Engineer: The target is ribosome-binding factor A from Planctomycetaceae.

Target sequence: MSSRRTAKASRAIREVVSKAILFEMNDPRVKDVTVLDVEVAPDMRSAKVYVSIMGNPKAQDLTLHGLNSARGFLQRRIADEIDTRYTPILTFVNDDSVKKSIQASQILQQLAEEREAAEREASGEVGDESTPEDDSEQSTEDTTDETSDD

Starting minibinder sequence: SEYEKFRELQEAFYEENREEFEKMSAPQVAERFANRVKSRAEEKGLPPPSRRFMGFLENASLIQLKNEYGWPYEPQ

In silico complex, binder last:
Amino acid sequence: MSSRRTAKASRAIREVVSKAILFEMNDPRVKDVTVLDVEVAPDMRSAKVYVSIMGNPKAQDLTLHGLNSARGFLQRRIADEIDTRYTPILTFVNDDSVKKSIQASQILQQLAEEREAAEREASGEVGDESTPEDDSEQSTEDTTDETSDD
Amino acid sequence: SEYEKFRELQEAFYEENREEFEKMSAPQVAERFANRVKSRAEEKGLPPPSRRFMGFLENASLIQLKNEYGWPYEPQ
Repeated sequence: MSSRRTAKASRAIREVVSKAILFEMNDPRVKDVTVLDVEVAPDMRSAKVYVSIMGNPKAQDLTLHGLNSARGFLQRRIADEIDTRYTPILTFVNDDSVKKSIQASQILQQLAEEREAAEREASGEVGDESTPEDDSEQSTEDTTDETSDD
Repeated sequence: SEYEKFRELQEAFYEENREEFEKMSAPQVAERFANRVKSRAEEKGLPPPSRRFMGFLENASLIQLKNEYGWPYEPQ
């Protein structure tokens, strides 16, 4: 019974937090945050918010700082939108398990390749996008010169 | 990169179902996308997506819908 309440609360909090991050915050540091999951403690006084943050480690630290600075705002949104006796205290957890998942990468890669192949065939059998142009990349070394000297 | 592949898949999914989805909220469309990825993985015999991967698919789609399409969070 209590685990069913925490599961419902976790889902509701995830929705409120995701909505607030995307539509109600103006902090540019919090734009590349994907909420993966919310775990509400059995006593419903705390919750862990698992997030995936894009970017290099420095960008991730900046984003996590922005999330921590917004904790009070997010907790207020939860209190306003969810009927609960306690507003749980949020802890943000930077979770890179999805980014490092070999199986997640394989799924995304296979589906993307399948779609690209379908697009080539749907575009009227034009071979300019097909695999036979594999040899086209050996023609010129795009390293011709330091075109980067602006 | 995996995120670029994700974005391309999500765009294609939205465009293929545009008329149905235009009356739906961003969370509803995002959930449909995540479920389609799950179904396609099962069809290919791949292990089912983990809970965290399903959350990623759903919420990353929500972000893209908002940022690239201006999709409302509330149902229309």

Analyst: All structures and outcomes here are computed predictions, unconfirmed by experiment.

Engineer: The first mutant changes binder leucine 9 to tryptophan in helix 1, where the leucine rests against target Leu108, Leu111, Ala112 and Arg115. Is that harmful or helpful?

Analyst: Roughly neutral in the prediction, so the starting design remains the current lead. Tryptophan keeps only target Leu111 and Arg115, while binder Phe6 picks up target Leu108 and Leu111. Gains and losses may cancel.

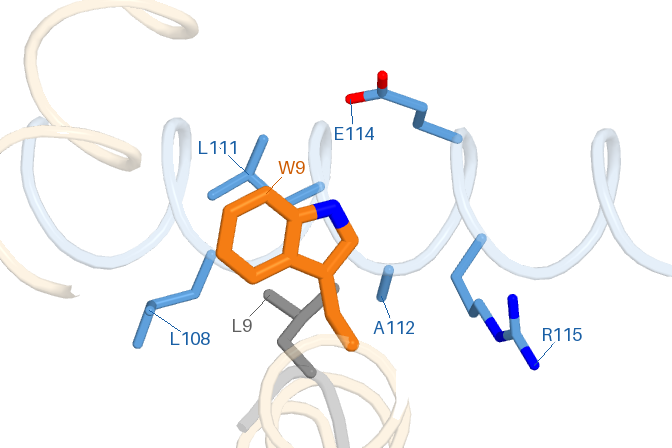
Leucine 9 to tryptophan, with the old side chain gray, the new one orange, and target residues including Leu108, Leu111 and Arg115 blue. Each close-up shows one of several predicted models, with close polar atoms joined by dashes; some don't hold up in repeat predictions, and the text doesn't count them.

Engineer: Binder Tyr73, in a loop, lies against target Lys19 and Phe23. Does binding drop with tyrosine 73 to leucine?

Analyst: Yes, predicted binding goes down. The mutant's placement is too uncertain to read contacts from. Possibly leucine cannot replace a broad aromatic face against the target's phenylalanine ring and lysine chain.

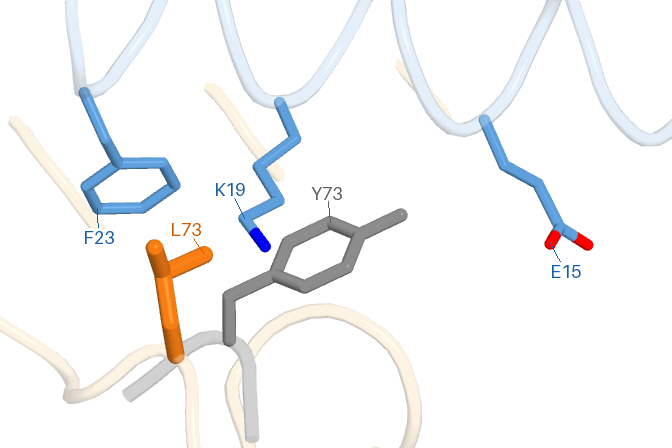
Tyrosine 73 to leucine, with target Glu15, Lys19 and Phe23.

Engineer: Binder Phe6 in helix 1 only grazes target Leu108. Suppose I claim phenylalanine 6 to glutamine makes a better binder. Do you agree?

Analyst: I agree, it is predicted to bind better and becomes the current lead. Glutamine also hardly reaches target Leu108, and nearby contacts with target Ser105 and Ala112 disappear, so the contacts don't explain the gain.

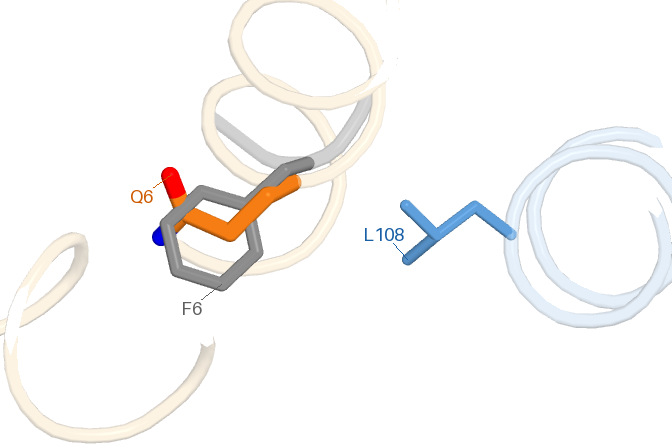
Phenylalanine 6 to glutamine, beside target Leu108.

Engineer: Binder Glu2, also in helix 1, touches target Leu108. What is predicted for glutamate 2 to isoleucine?

Analyst: Improvement. The mutation is carried forward. Isoleucine reaches target Val98 and Ala104 as well as Leu108, and this nonpolar patch probably suits a branched hydrocarbon better than a charged carboxylate.

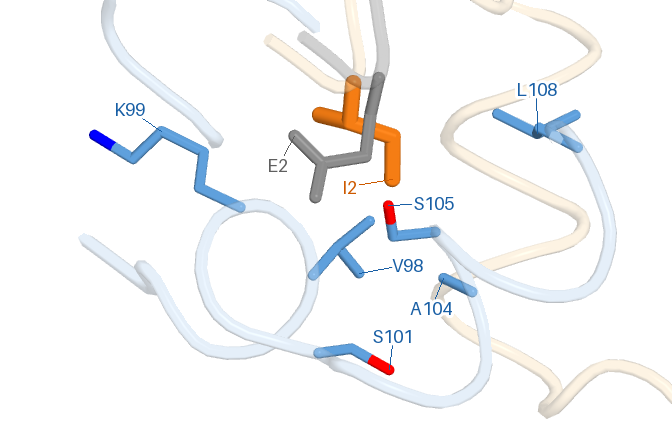
Glutamate 2 to isoleucine, with target Val98, Ala104 and Leu108.

Engineer: Binder Gly55 in helix 3 has only faint contact with target Arg14, Val35 and Leu36. Does glycine 55 to asparagine give a stronger binder than the current lead?

Analyst: No, it is predicted to be weaker. Asparagine touches target Arg14 and Leu36 and hydrogen-bonds to the latter's backbone, but other contacts go, including binder Arg51's packing against target Asp37. A side chain here may disturb how the helix sits.

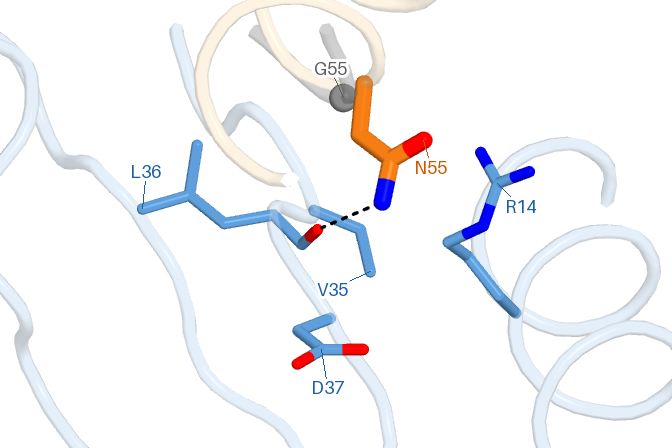
Glycine 55 to asparagine, with target Arg14, Val35, Leu36 and Asp37.

Engineer: In helix 2, binder Arg40 leans on target Leu111 and forms a salt bridge with target Glu114. Does arginine 40 to tyrosine favor or disfavor binding?

Analyst: It favors predicted binding and joins the current lead. Tyrosine lies across target Gln110, Leu111 and Glu114, and hydrogen-bonds to that glutamate. The ring plausibly covers the target helix better while keeping a polar link, although binder Leu46 loses its contacts there.

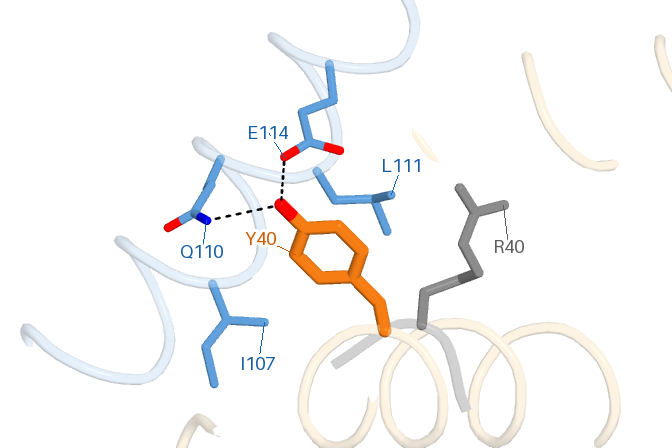
Arginine 40 to tyrosine, with target Gln110, Leu111 and Glu114.

Engineer: Binder Leu57 in helix 3 scarcely reaches target Leu108. Does leucine 57 to histidine help or harm the complex?

Analyst: It is predicted to harm it greatly. Histidine makes fuller contact with target Leu108, but binder Ile2, Val37 and Pro47 each lose a contact. The leucine may support the binder's own hydrophobic core, where a polar ring would fit poorly.

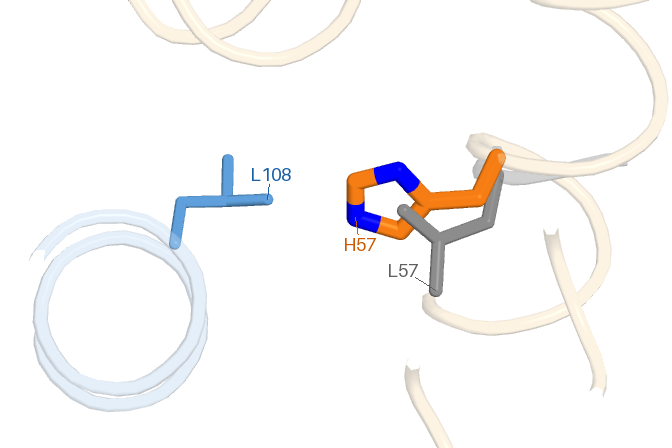
Leucine 57 to histidine, beside target Leu108.

Engineer: Back to binder Tyr73, against target Lys19 and Phe23. Does binding fall with tyrosine 73 to tryptophan?

Analyst: No, predicted binding stays level, and tyrosine stays. Tryptophan keeps both contacts. Together with the leucine mutant, this suggests that an aromatic ring matters here and enlarging it adds little.

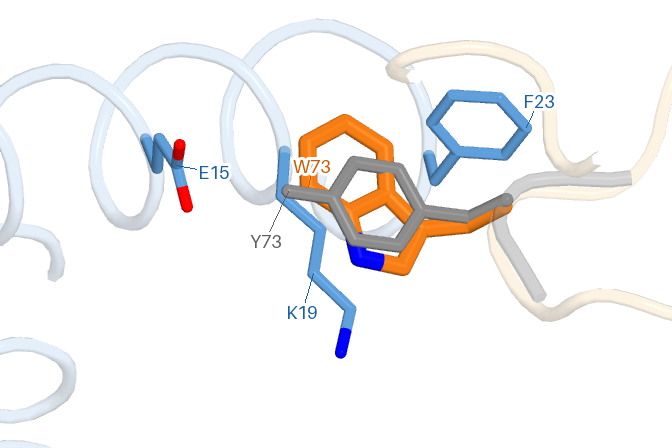
Tyrosine 73 to tryptophan, with target Glu15, Lys19 and Phe23.

Engineer: Binder Arg52 in helix 3 touches target Leu36 and Tyr50 and forms salt bridges with target Asp37, Glu39 and Asp95. Would you agree that arginine 52 to valine improves binding?

Analyst: I disagree; it is predicted to bind worse. Valine retains only target Leu36. It is probably too short to span the strand surface and reach the acidic residues.

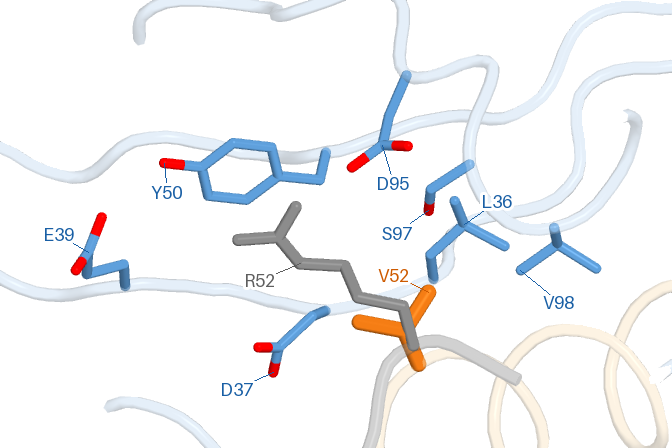
Arginine 52 to valine, with target Leu36, Asp37, Glu39, Tyr50 and Asp95.

Engineer: Starting from those same arginine contacts, what is the prediction for arginine 52 to tyrosine?

Analyst: Decline. Tyrosine contacts target Leu36, Asp37, Tyr50 and Asp95 without any salt bridge. Losing those bridges may contribute, though this mutant cannot separate charge from the fit of this particular ring.

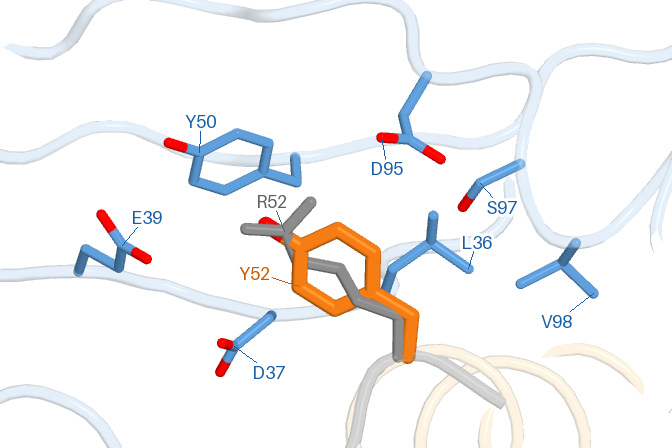
Arginine 52 to tyrosine, with target Leu36, Asp37, Tyr50 and Asp95.

Engineer: Binder Ile63 in helix 3 sits against target Leu22 and Thr34. Is the isoleucine 63 to arginine mutant stronger than the current lead?

Analyst: Yes, it is predicted to be stronger, and it takes over as the current lead. Arginine keeps target Leu22 and loses Thr34, while binder Lys5 gains a hydrogen bond to target Ser105. Its long chain may preserve nonpolar contact while its tip stays in water, but the contacts give no clear explanation.

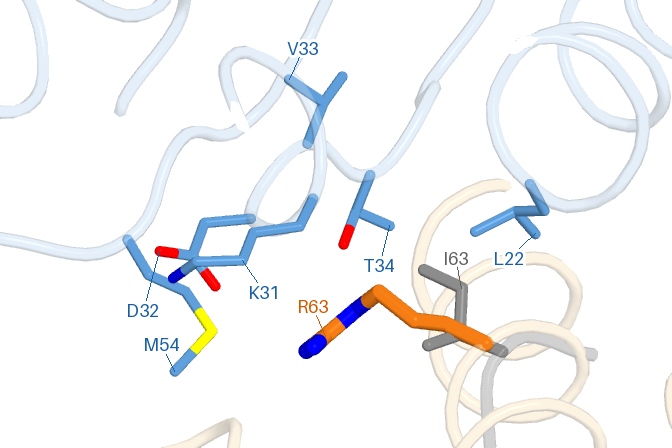
Isoleucine 63 to arginine, with target Leu22, Asp32, Val33 and Thr34.

Engineer: Binder Glu58 in helix 3 has a salt bridge to target Arg14. Does glutamate 58 to tryptophan favor binding or work against it?

Analyst: Neither, as modelled, so glutamate stays. Tryptophan spreads over target Arg14, Glu15 and Ser18, and binder Arg63 gains a hydrogen bond to the backbone of target Val33. The added contact may just repay the lost salt bridge.

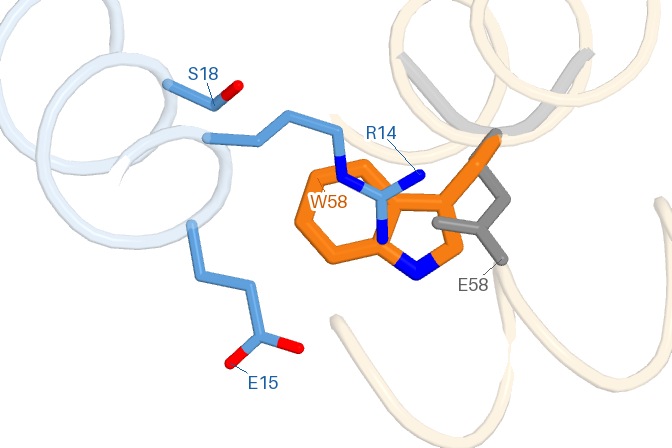
Glutamate 58 to tryptophan, with target Arg14, Glu15 and Ser18.

Engineer: Binder Lys44 in helix 2 pairs its charge with target Glu114. Is lysine 44 to tyrosine helpful or harmful?

Analyst: Neither; the prediction is about the same, and lysine is retained. Tyrosine touches and hydrogen-bonds to the same glutamate, apparently trading one polar interaction for a comparable one.

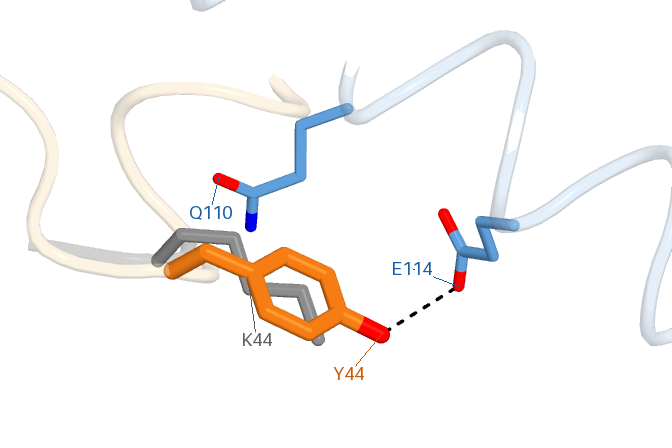
Lysine 44 to tyrosine, with target Gln110 and Glu114.

Engineer: Binder Pro47, in a loop, meets target Gln103. Does binding go down after proline 47 to alanine?

Analyst: No, computed binding holds level, and the current lead is unchanged. Alanine only brushes target Gln103 and Ile107, which suggests the proline's contact contributes little.

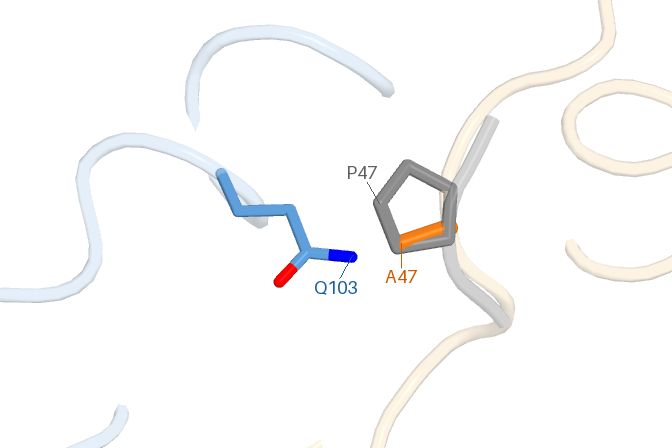
Proline 47 to alanine, beside target Gln103.

Engineer: Binder Ala12 in helix 1 is just within reach of target Arg115. Say I claim alanine 12 to tryptophan binds better. Agree or disagree?

Analyst: Disagree; predicted binding is about equal, so alanine stays. The ring settles against target Arg115, but binder Glu16 loses its salt bridge to that arginine. The two interactions may compete.

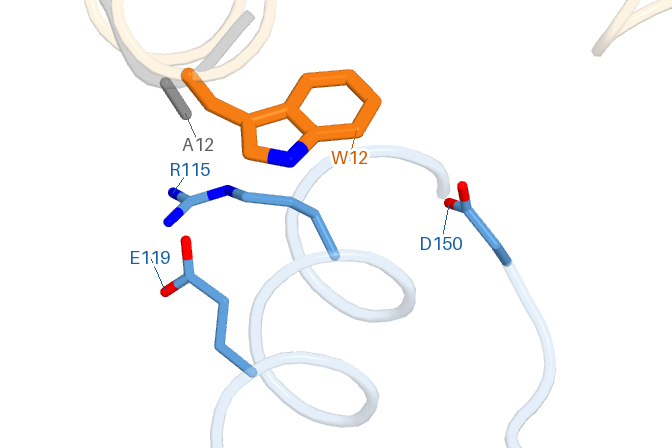
Alanine 12 to tryptophan, with target Arg115 and Glu119.

Engineer: In the current lead, binder Arg52 touches target Leu36, Asp37 and Tyr50, with salt bridges to target Glu39 and Asp95. What is the predicted effect of arginine 52 to histidine?

Analyst: None. Arginine is kept. Histidine preserves the packing and hydrogen-bonds to target Asp37 and Asp95, which may stand in for the salt bridges.

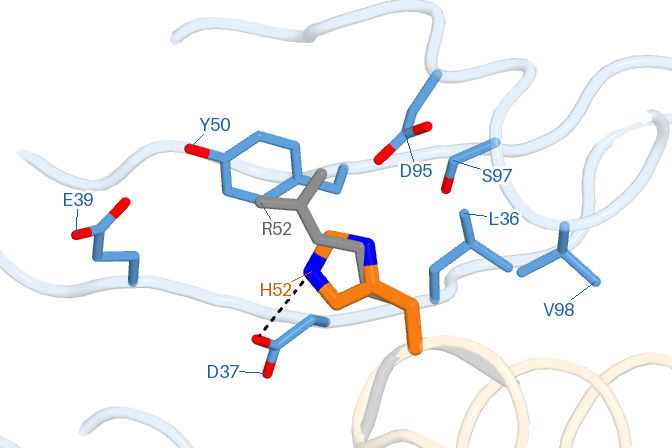
Arginine 52 to histidine, with target Leu36, Asp37, Tyr50 and Asp95.

Engineer: Binder Phe53 in helix 3 rests on target Ala104 and Leu108. Does phenylalanine 53 to isoleucine make a stronger binder?

Analyst: No, an equivalent one by prediction, so phenylalanine remains. Isoleucine keeps target Ala104 and swaps Leu108 for Val98, while binder Ala41 gains target Ile107. The patch seems to accept either hydrophobic shape.

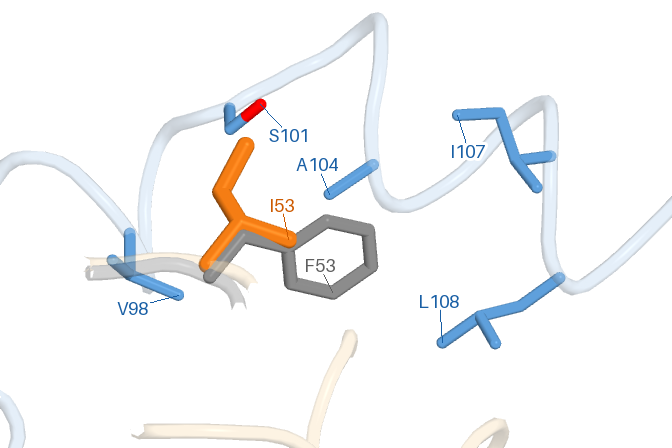
Phenylalanine 53 to isoleucine, with target Val98, Ala104, Ile107 and Leu108.

Engineer: Binder Arg52 still spans target Leu36, Asp37 and Tyr50 and bridges to target Glu39 and Asp95. Does arginine 52 to phenylalanine favor or disfavor binding?

Analyst: It is predicted to do neither, and arginine stays. Phenylalanine contacts target Leu36, Asp37, Tyr50 and Asp95, so covering this surface may matter more than charge. Tyrosine touches the same residues yet fares worse. Its hydroxyl, or the earlier lead with binder Ile63, could account for that; the contacts don't settle it.

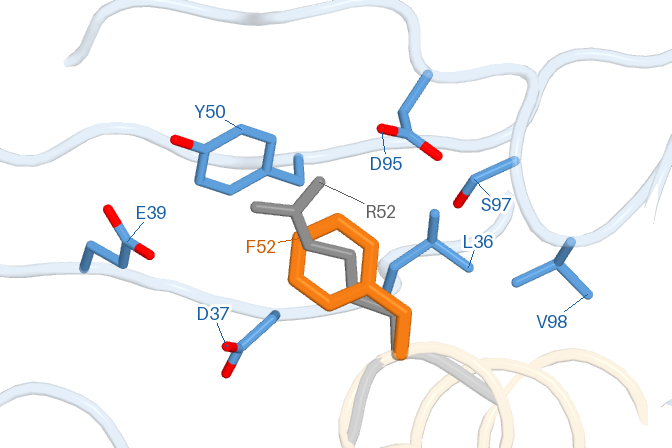
Arginine 52 to phenylalanine, with target Leu36, Asp37, Tyr50 and Asp95.

Engineer: Which design is best overall?

Analyst: The one combining phenylalanine 6 to glutamine, glutamate 2 to isoleucine, arginine 40 to tyrosine and isoleucine 63 to arginine. It is predicted to bind far better than the start, and its interface is modelled with confidence.

Final sequence: SIYEKQRELQEAFYEENREEFEKMSAPQVAERFANRVKSYAEEKGLPPPSRRFMGFLENASLRQLKNEYGWPYEPQ

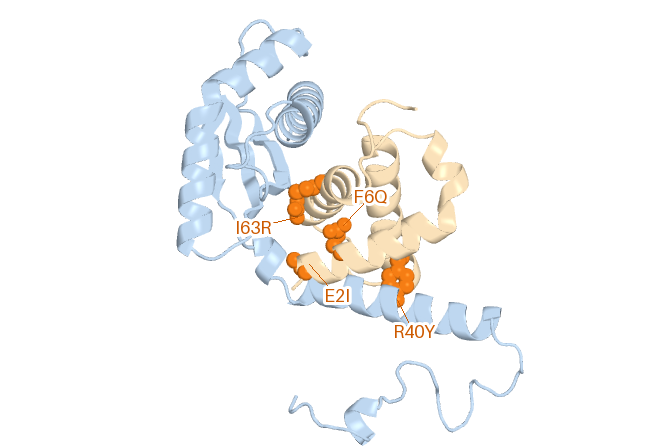
The whole final complex, with the target pale blue, the binder pale orange and the side chains that differ from the start as orange spheres.

Engineer: What does this target want from a binder?

Analyst: The predictions favor nonpolar cover for target Val98, Ala104, Leu108 and Leu111, supplied by binder Ile2, Leu9, Val37 and either phenylalanine or isoleucine at 53. Further along that target helix, they favor tyrosine at binder position 40, combining ring contact with polar bonding.

On the target's strands, they favor arginine, histidine or phenylalanine at binder position 52, reaching across target Leu36, Asp37 and Tyr50. Binder Arg51 adds a salt bridge, Phe56 nonpolar contact and Asn59 hydrogen bonds, though no mutant tests those. Around target Lys19, Leu22 and Phe23, the preference is for an aromatic ring at binder position 73 and arginine over isoleucine at 63. Glutamine is favored at binder position 6, for unclear reasons.

In the binder, the predictions argue against asparagine at 55, valine or tyrosine at 52, leucine at 73 and especially histidine at 57. Bulk alone brings no expected gain: tryptophan at 9, 12 or 58 exchanges some contacts for others and leaves predicted binding about where it is.